# Interface mutations in a minibinder against a Bacteroidales Arm DNA-binding domain-containing protein

The target was an Arm DNA-binding domain-containing protein from Bacteroidales.

Target sequence: MRSTFKILFYINRKKIKADGKTAILCRITIDGKSTAITTGEECKSSEWNSRQGMTTDKKTNQRIGKFRELRQFGIRWLWL

Starting minibinder sequence: SPKFSSFTKLLIKALIAFLKTLYRKAPKSNKGYRRMILEAKKLLEEALKNEDEEAKKEGMRIFRKVLAQ

Computed backbone of the complex, before any changes:
Amino acid sequence: MRSTFKILFYINRKKIKADGKTAILCRITIDGKSTAITTGEECKSSEWNSRQGMTTDKKTNQRIGKFRELRQFGIRWLWL
Amino acid sequence: SPKFSSFTKLLIKALIAFLKTLYRKAPKSNKGYRRMILEAKKLLEEALKNEDEEAKKEGMRIFRKVLAQ
């Protein structure tokens, strides 16, 4: 049985700053167990698309997008 | 010896975070499982600190054993 490895980006809607910004987090799920790490990026909560896991700013999306490489490593490494 | 790439450091940090979560949730009666988690975490922390490829390889090997439990 092969392992599953999933990445999800989300925002912390409980800690929105006065300027409307909040942290963008990366949830990593392996075999149904999850942990979260910070991406080090922020966005306005009004600009976050939870379905796409993206904000409106292209450079922010590019910087968080490198975290998606973890999924491809997880797939390749778990099949070794 | 070559330094770890930014991706390799990101990967190690993610695996350490995952191991912390597993340890917190692990049944305290399963001492062998808990010891494996701690060993993998220690090796990956050492690898990140020292950019030590052998510690990384061994930490990842034990991580796969943890997942197989």
């Amino acid at each position: 049985m092969r392992s599953t490895f999933k990445i999800l980006f989300y925002i912390n809607r409980k800690k929105i700053k006065a300027d409307g910004k909040t942290a963008i987090l990366c949830r990593i799920t392996i075999d149904g167990k999850s942990t979260a790490i910070t991406t080090g990026e922020e966005c306005k909560s009004s600009e976050w698309n939870s379905r796409q896991g993206m904000t409106t700013d292209k450079k922010t999306n590019q910087r968080i997008g490198k975290f998606r490489e973890l999924r491809q490593f997880g797939i390749r490494w778990l099949w070794l | 010896s070559p330094k770890f790439s930014s991706f390799t450091k990101l990967l190690i940090k993610a695996l350490i975070a995952f191991l912390k979560t597993l340890y917190r949730k692990a049944p305290k009666s399963n001492k062998g499982y808990r010891r494996m988690i701690l060993e993998a975490k220690k090796l990956l922390e050492e690898a990140l600190k020292n950019e030590d490829e052998e510690a990384k390889k061994e930490g990842m090997r034990i991580f796969r054993k943890v997942l197989a439990q």

All structures and effects on binding described here were computed predictions, not laboratory measurements.

## Binder helix 1 and the target strands

The first variant combined p.Ala17Ser and p.Phe18Trp in binder helix 1 with p.Arg64Met in helix 3. In the starting design, the Ala17 backbone hydrogen-bonded to target Thr35, Phe18 rested on target Ile30, Lys33 and Thr35, and Arg64 lay against target Trp77 while bonding to the Leu80 backbone. When assessed, the variant was predicted to underperform the starting design by a wide margin. The binder shifted: Ser17 had no stable partner, Trp18 added target Ser34, Met64 moved to target Ile30 and Leu78, and binder Thr21 lost its hydrogen bond to target Thr35. No single mutation could be blamed, and the starting design remained the current lead.

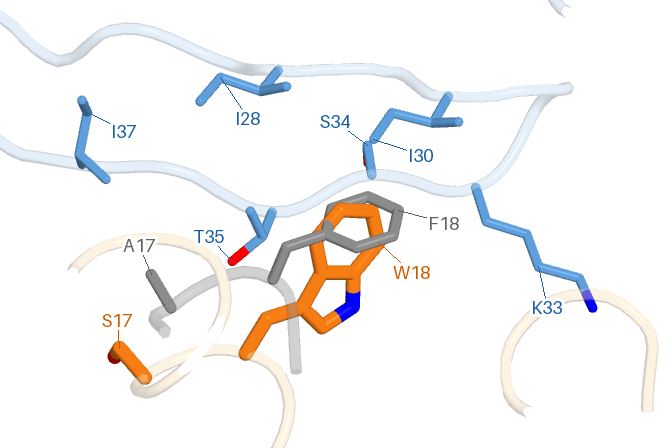
Binder mutations p.Phe18Trp and p.Ala17Ser, with old side chains in gray, new ones in orange, and target residues including Ile30, Lys33 and Thr35 in blue. Each close-up shows one of several predicted models, with close polar atoms joined by dashes; some don't hold up in repeat predictions, and the text doesn't count them.

The mutation p.Ala17His replaced only the alanine whose backbone bonded to target Thr35. Judged against the current lead, it conferred greatly diminished predicted binding. The binder could not be placed with confidence, possibly because a ring did not fit so close to the target strand.

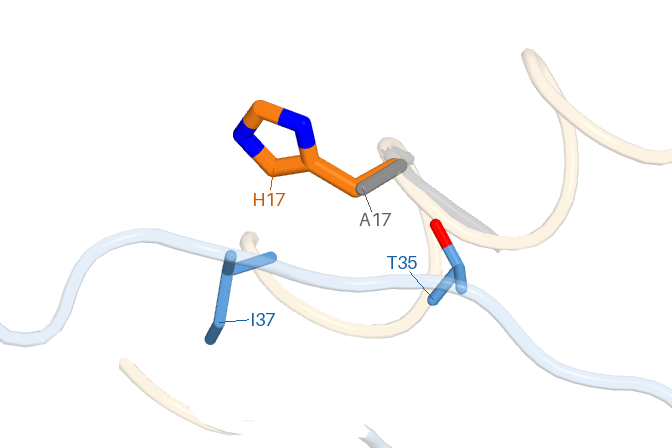
Binder p.Ala17His beside target Thr35 and Ile37.

Another variant joined p.Phe18Met, p.Leu22Tyr and p.Met60Leu. Phe18 had covered the target strands, Leu22 had touched target Lys33, and Met60 in helix 3 had met target Phe73 and Trp77. As a variant of the current lead, this was modelled as a far weaker binder. No reliable binding arrangement emerged, and the three effects could not be separated.

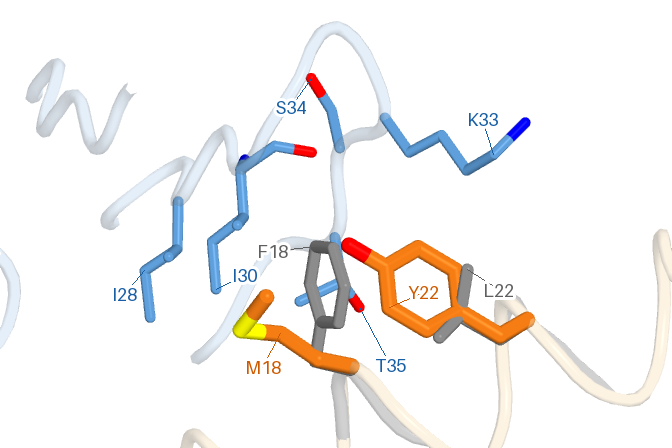
Binder p.Phe18Met and p.Leu22Tyr, overlaid on the earlier design's pose, near target Ile30, Lys33 and Thr35.

In helix 1, p.Tyr23Leu changed a residue with no consistent target partner. According to the prediction, it probably made no difference to binding, and it was not retained. Leu23 also stayed clear of the target, which may explain the tolerance, although binder Phe63 and Arg64 moved from target Trp77 to Leu78.

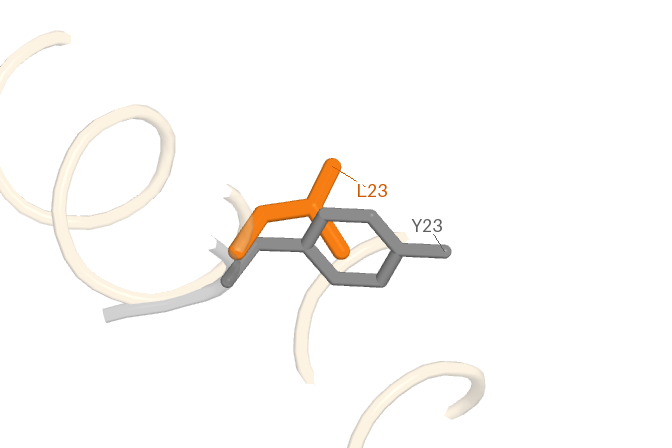
Binder p.Tyr23Leu, with no target residue near enough to be drawn.

The mutation p.Phe18Val shortened the side chain lying over target Ile30, Lys33 and Thr35. On assessment, the binder was predicted to fall far short of the current lead. Its position on the target became uncertain. Valine may have been too short to cover Ile30, and its branching next to the backbone generally suits helices poorly.

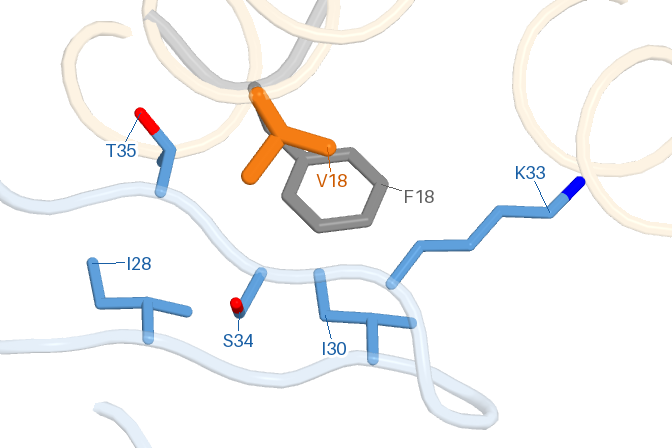
Binder p.Phe18Val opposite target Ile30, Lys33 and Thr35.

## The target's helical face and adjoining strands

One variant carried p.Phe7Met and p.Leu11Phe in helix 1 together with p.Arg64Lys. Phe7 had contacted target Glu69, Leu70 and Phe73, Leu11 had touched target Leu70 and Phe73, and Arg64 had engaged target Trp77 and Leu80. Judged against the current lead, the combination conferred greatly improved predicted binding, and all three mutations were carried forward. Met7 kept the same partners, Phe11 also reached target Phe5, Gly74 and Trp77, and Lys64 bonded to the target Trp77 backbone while lying along Trp77 and Leu78. A better fit to this largely hydrophobic face was plausible, but the variant did not isolate its source.

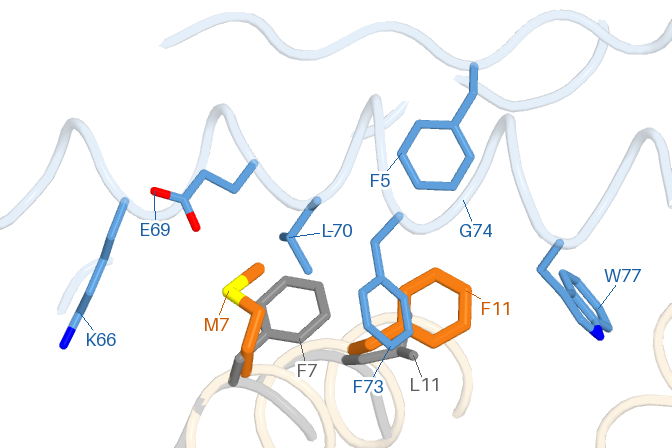
Binder p.Leu11Phe and p.Phe7Met against target Phe5, Glu69, Leu70, Phe73 and Trp77.

On this background, p.Phe18Trp alone enlarged the ring that touched target Ile30, Lys33, Ser34 and Thr35. As a variant of the current lead, it was predicted to be a much weaker binder. Trp18 extended to target Ile28 and Thr29, but binder Leu22 lost target Lys33. The bulky indole may have gained its contacts at the expense of the helix's overall seating.

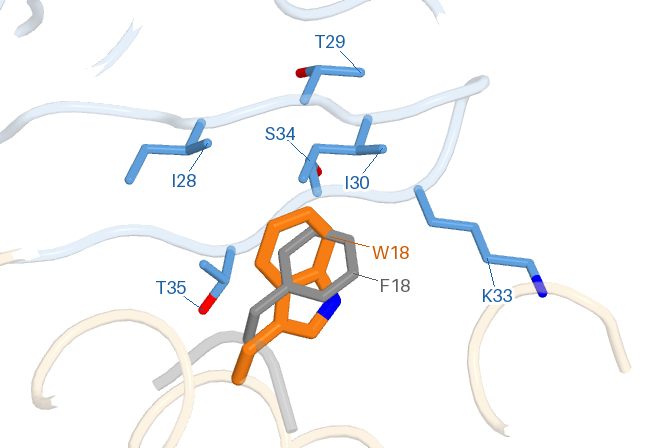
Binder p.Phe18Trp with target Ile28, Thr29, Ile30 and Lys33.

The mutation p.Phe18Leu exchanged the same ring, on the same strand residues, for a smaller aliphatic group. It probably improved binding, as computed, and the variant became the current lead. Leu18 retained target Ile30, Lys33, Ser34 and Thr35, so the contacts alone did not explain the gain. Leucine may have offered more reach than valine with less crowding than an aromatic ring.

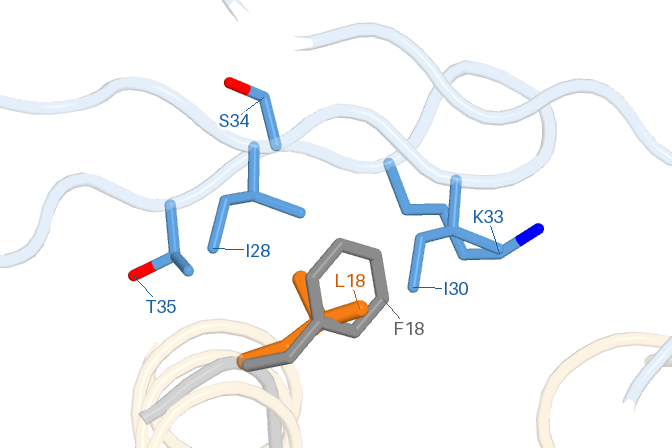
Binder p.Phe18Leu over target Ile30, Lys33, Ser34 and Thr35.

The reversion p.Phe11Leu removed the ring set among target Phe5, Leu70, Phe73, Gly74 and Trp77. When assessed, the binder was predicted to perform like the current lead, which kept Phe11. Leu11 now reached all the same residues, suggesting that this hydrophobic site did not require an aromatic group.

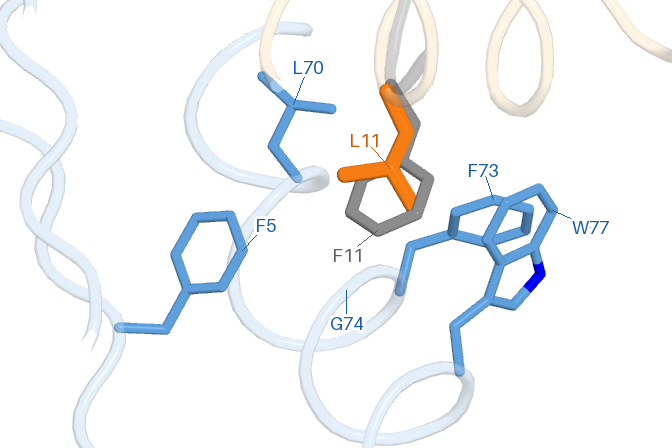
Binder p.Phe11Leu among target Phe5, Leu70, Phe73 and Trp77.

## Binder helix 3 and its target neighbours

The mutation p.Lys56Met replaced a helix 3 lysine that made no lasting contact with the target. Judged against the current lead, it conferred improved binding in the model and was carried forward. Met56 settled against target Trp77, binder Phe63 gained target Leu78, and binder Lys64 added a hydrogen bond to the target Leu80 backbone. A flexible, uncharged side chain likely extended the hydrophobic cover around the indole.

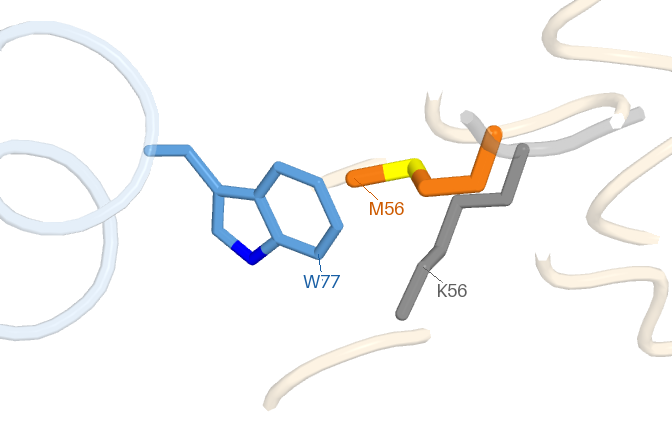
Binder p.Lys56Met next to target Trp77.

The reversion p.Lys64Arg altered the lysine that bonded to the backbone of target Trp77 and Leu80 and leaned on Leu78. As a variant of the current lead, it was modelled as an about equally effective binder, and Lys64 stayed. Arg64 bonded to the backbone of target Trp77 and Leu78, so either hydrogen-bond donor apparently served.

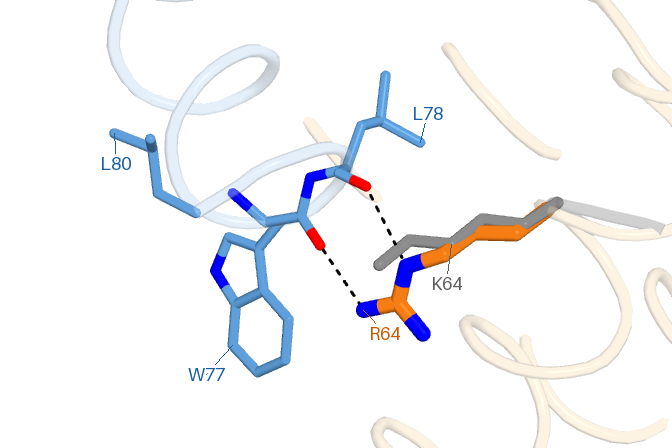
Binder p.Lys64Arg near target Trp77, Leu78 and Leu80.

With p.Lys64Trp, a large aromatic group replaced the same backbone-bonding lysine. The prediction was that this probably impaired binding. Trp64 bonded only to the target Leu78 backbone, and binder Leu67 lost its backbone bond to target Lys33. The rigid ring may have been less able than a slender polar group to approach the target backbone at Trp77.

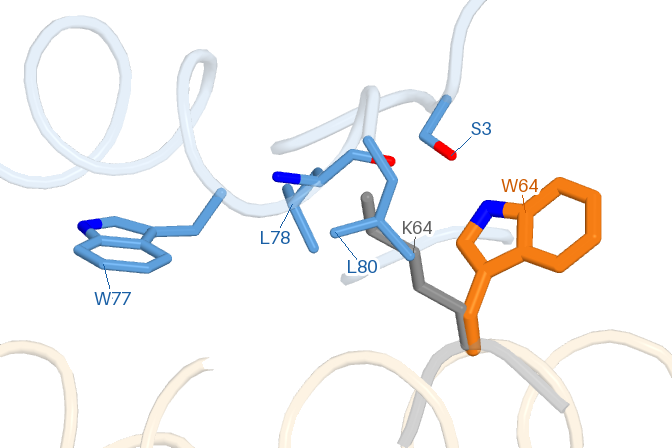
Binder p.Lys64Trp with target Ser3, Trp77, Leu78 and Leu80.

Near the end of helix 3, p.Leu67Asp put a charge where leucine had touched target Ile30 and bonded through its backbone to target Lys33. Once assessed, the binder was expected to perform like the current lead, and the mutation was not adopted. Asp67 kept the backbone bond and formed a salt bridge with target Lys33, but left Ile30 and sat against the like-charged target Asp31. These gains and losses may have cancelled.

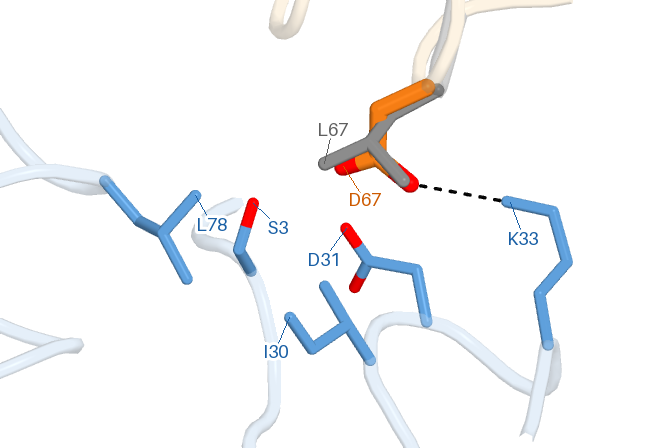
Binder p.Leu67Asp beside target Ile30, Asp31 and Lys33.

## Polar and hydrophobic contacts along both binder helices

The mutation p.Ala17Asn enlarged a helix 1 residue that by then only grazed target Thr35 and Ile37. Judged against the current lead, it conferred diminished predicted binding. Asn17 nevertheless hydrogen-bonded to target Thr35 and the Ala36 backbone and touched Ile37. As with histidine, space may have been limiting, or the new bonds may not have repaid the cost of stripping water from a polar group.

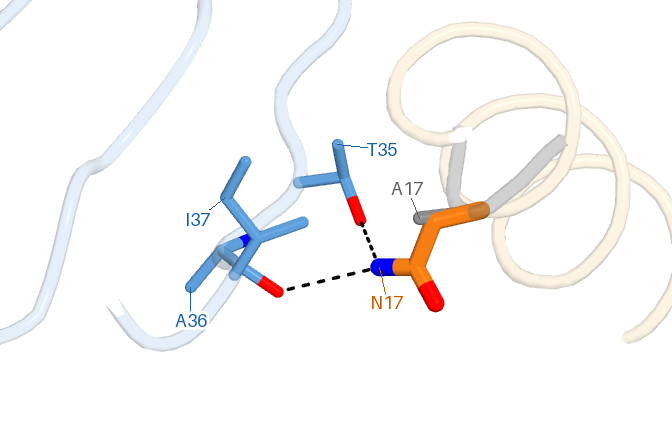
Binder p.Ala17Asn facing target Thr35, Ala36 and Ile37.

In helix 3, p.Lys64Asn shortened and neutralized the residue that bonded to the backbone of target Trp77 and Leu80. As a variant of the current lead, it was predicted to bind about equally well and was not kept. Asn64 bonded to the backbone of target Trp77 and Trp79 and still touched Leu78, suggesting that hydrogen bonding mattered more here than positive charge.

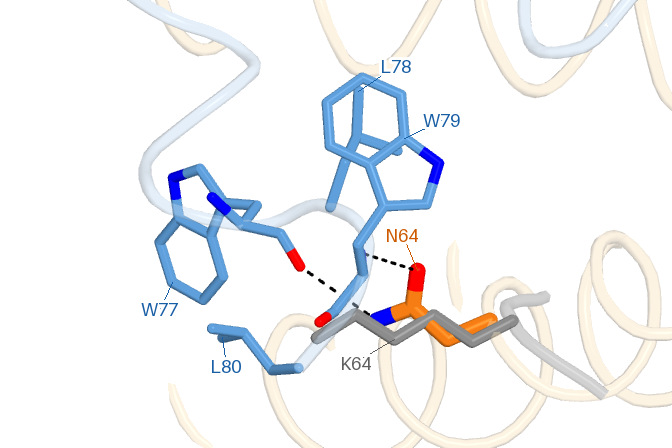
Binder p.Lys64Asn alongside target Trp77, Leu78, Trp79 and Leu80.

The mutation p.Leu10Tyr replaced a helix 1 leucine nestled against target Phe67 and Leu70. In the model, it probably impaired binding. Tyr10 retained only target Phe67, while binder Thr8 lost target Phe73 and binder Lys64 lost its bond to target Leu80. The longer, hydroxyl-bearing ring may have fitted this nonpolar site poorly and nudged the helix.

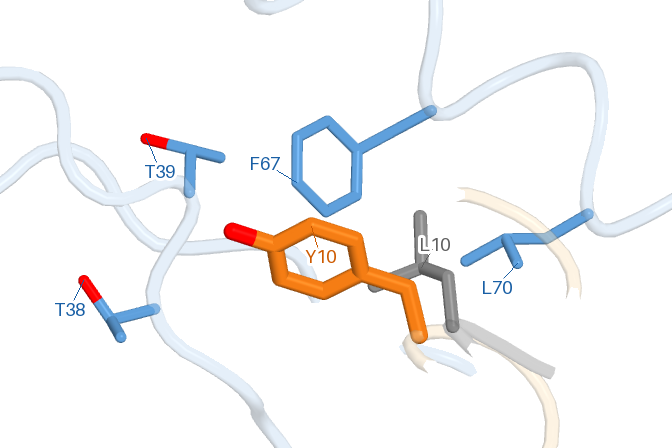
Binder p.Leu10Tyr near target Thr38, Thr39, Phe67 and Leu70.

Nearby, p.Thr8Leu made the residue touching target Phe73 more hydrophobic. On assessment, the binder was predicted to match the current lead, which kept Thr8. Leu8 reached both target Phe73 and Trp77, but binder Lys64 lost its bond to the target Leu80 backbone, possibly offsetting the added packing.

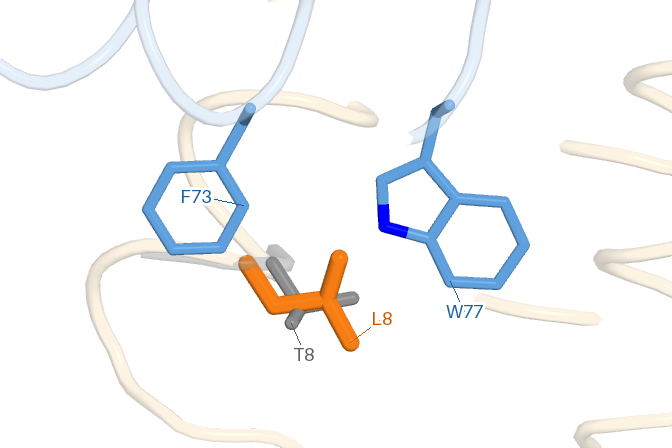
Binder p.Thr8Leu opposite target Phe73 and Trp77.

The mutation p.Met7Ile introduced a branched side chain where methionine met target Glu69, Leu70 and Phe73. Judged against the current lead, it conferred no appreciable change in predicted binding, and Met7 remained. Ile7 had the same partners, suggesting that either nonaromatic hydrophobic residue suited the site.

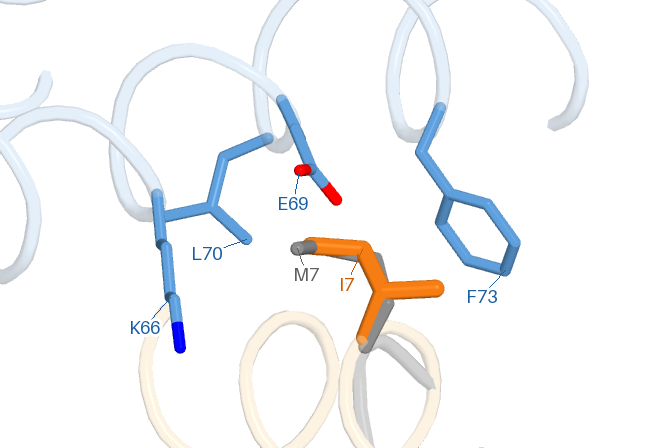
Binder p.Met7Ile against target Glu69, Leu70 and Phe73.

## The assembled interface

The best design overall carried p.Phe7Met, p.Leu11Phe, p.Phe18Leu, p.Lys56Met and p.Arg64Lys. Its interface was modelled with confidence, and its predicted binding was far better than that of the starting design.

Final minibinder sequence: SPKFSSMTKLFIKALIALLKTLYRKAPKSNKGYRRMILEAKKLLEEALKNEDEEAMKEGMRIFKKVLAQ

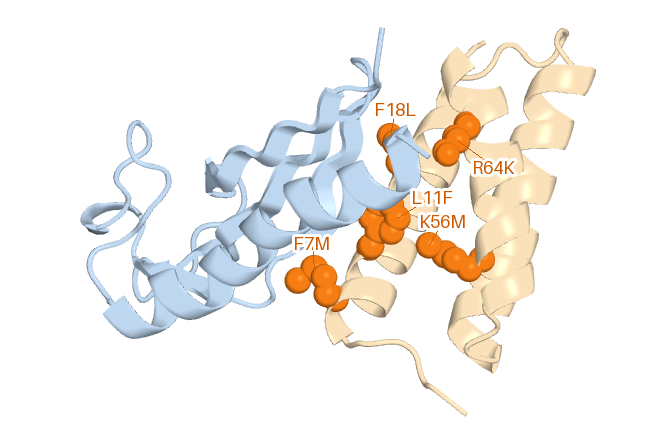
The final complex, with the target in pale blue, the binder in pale orange, and side chains that differ from the start as orange spheres.

The predictions favored hydrophobic cover of the target's helical face, from Phe67 to Leu78. In the binder, this meant methionine or isoleucine at position 7, leucine rather than tyrosine at 10, phenylalanine or leucine at 11, and methionine rather than lysine at 56, with Met60 and Phe63 alongside. Because the separate reversions at 11 and 64 were neutral, replacing Phe7 may have contributed to the large gain, but that mutation was never tested alone.

Against the target strands, the predictions favored leucine at binder position 18 and a small alanine at 17, while binder Thr21, Leu22 and Leu67 engaged target Thr35, Lys33 and Ile30, respectively. At binder position 64, they favored a polar donor able to reach the target backbone at Trp77, with lysine, arginine and asparagine performing alike. They disfavored tryptophan at 18 or 64, valine at 18, and histidine or asparagine at 17, and a side chain that gained contacts did not necessarily improve predicted binding.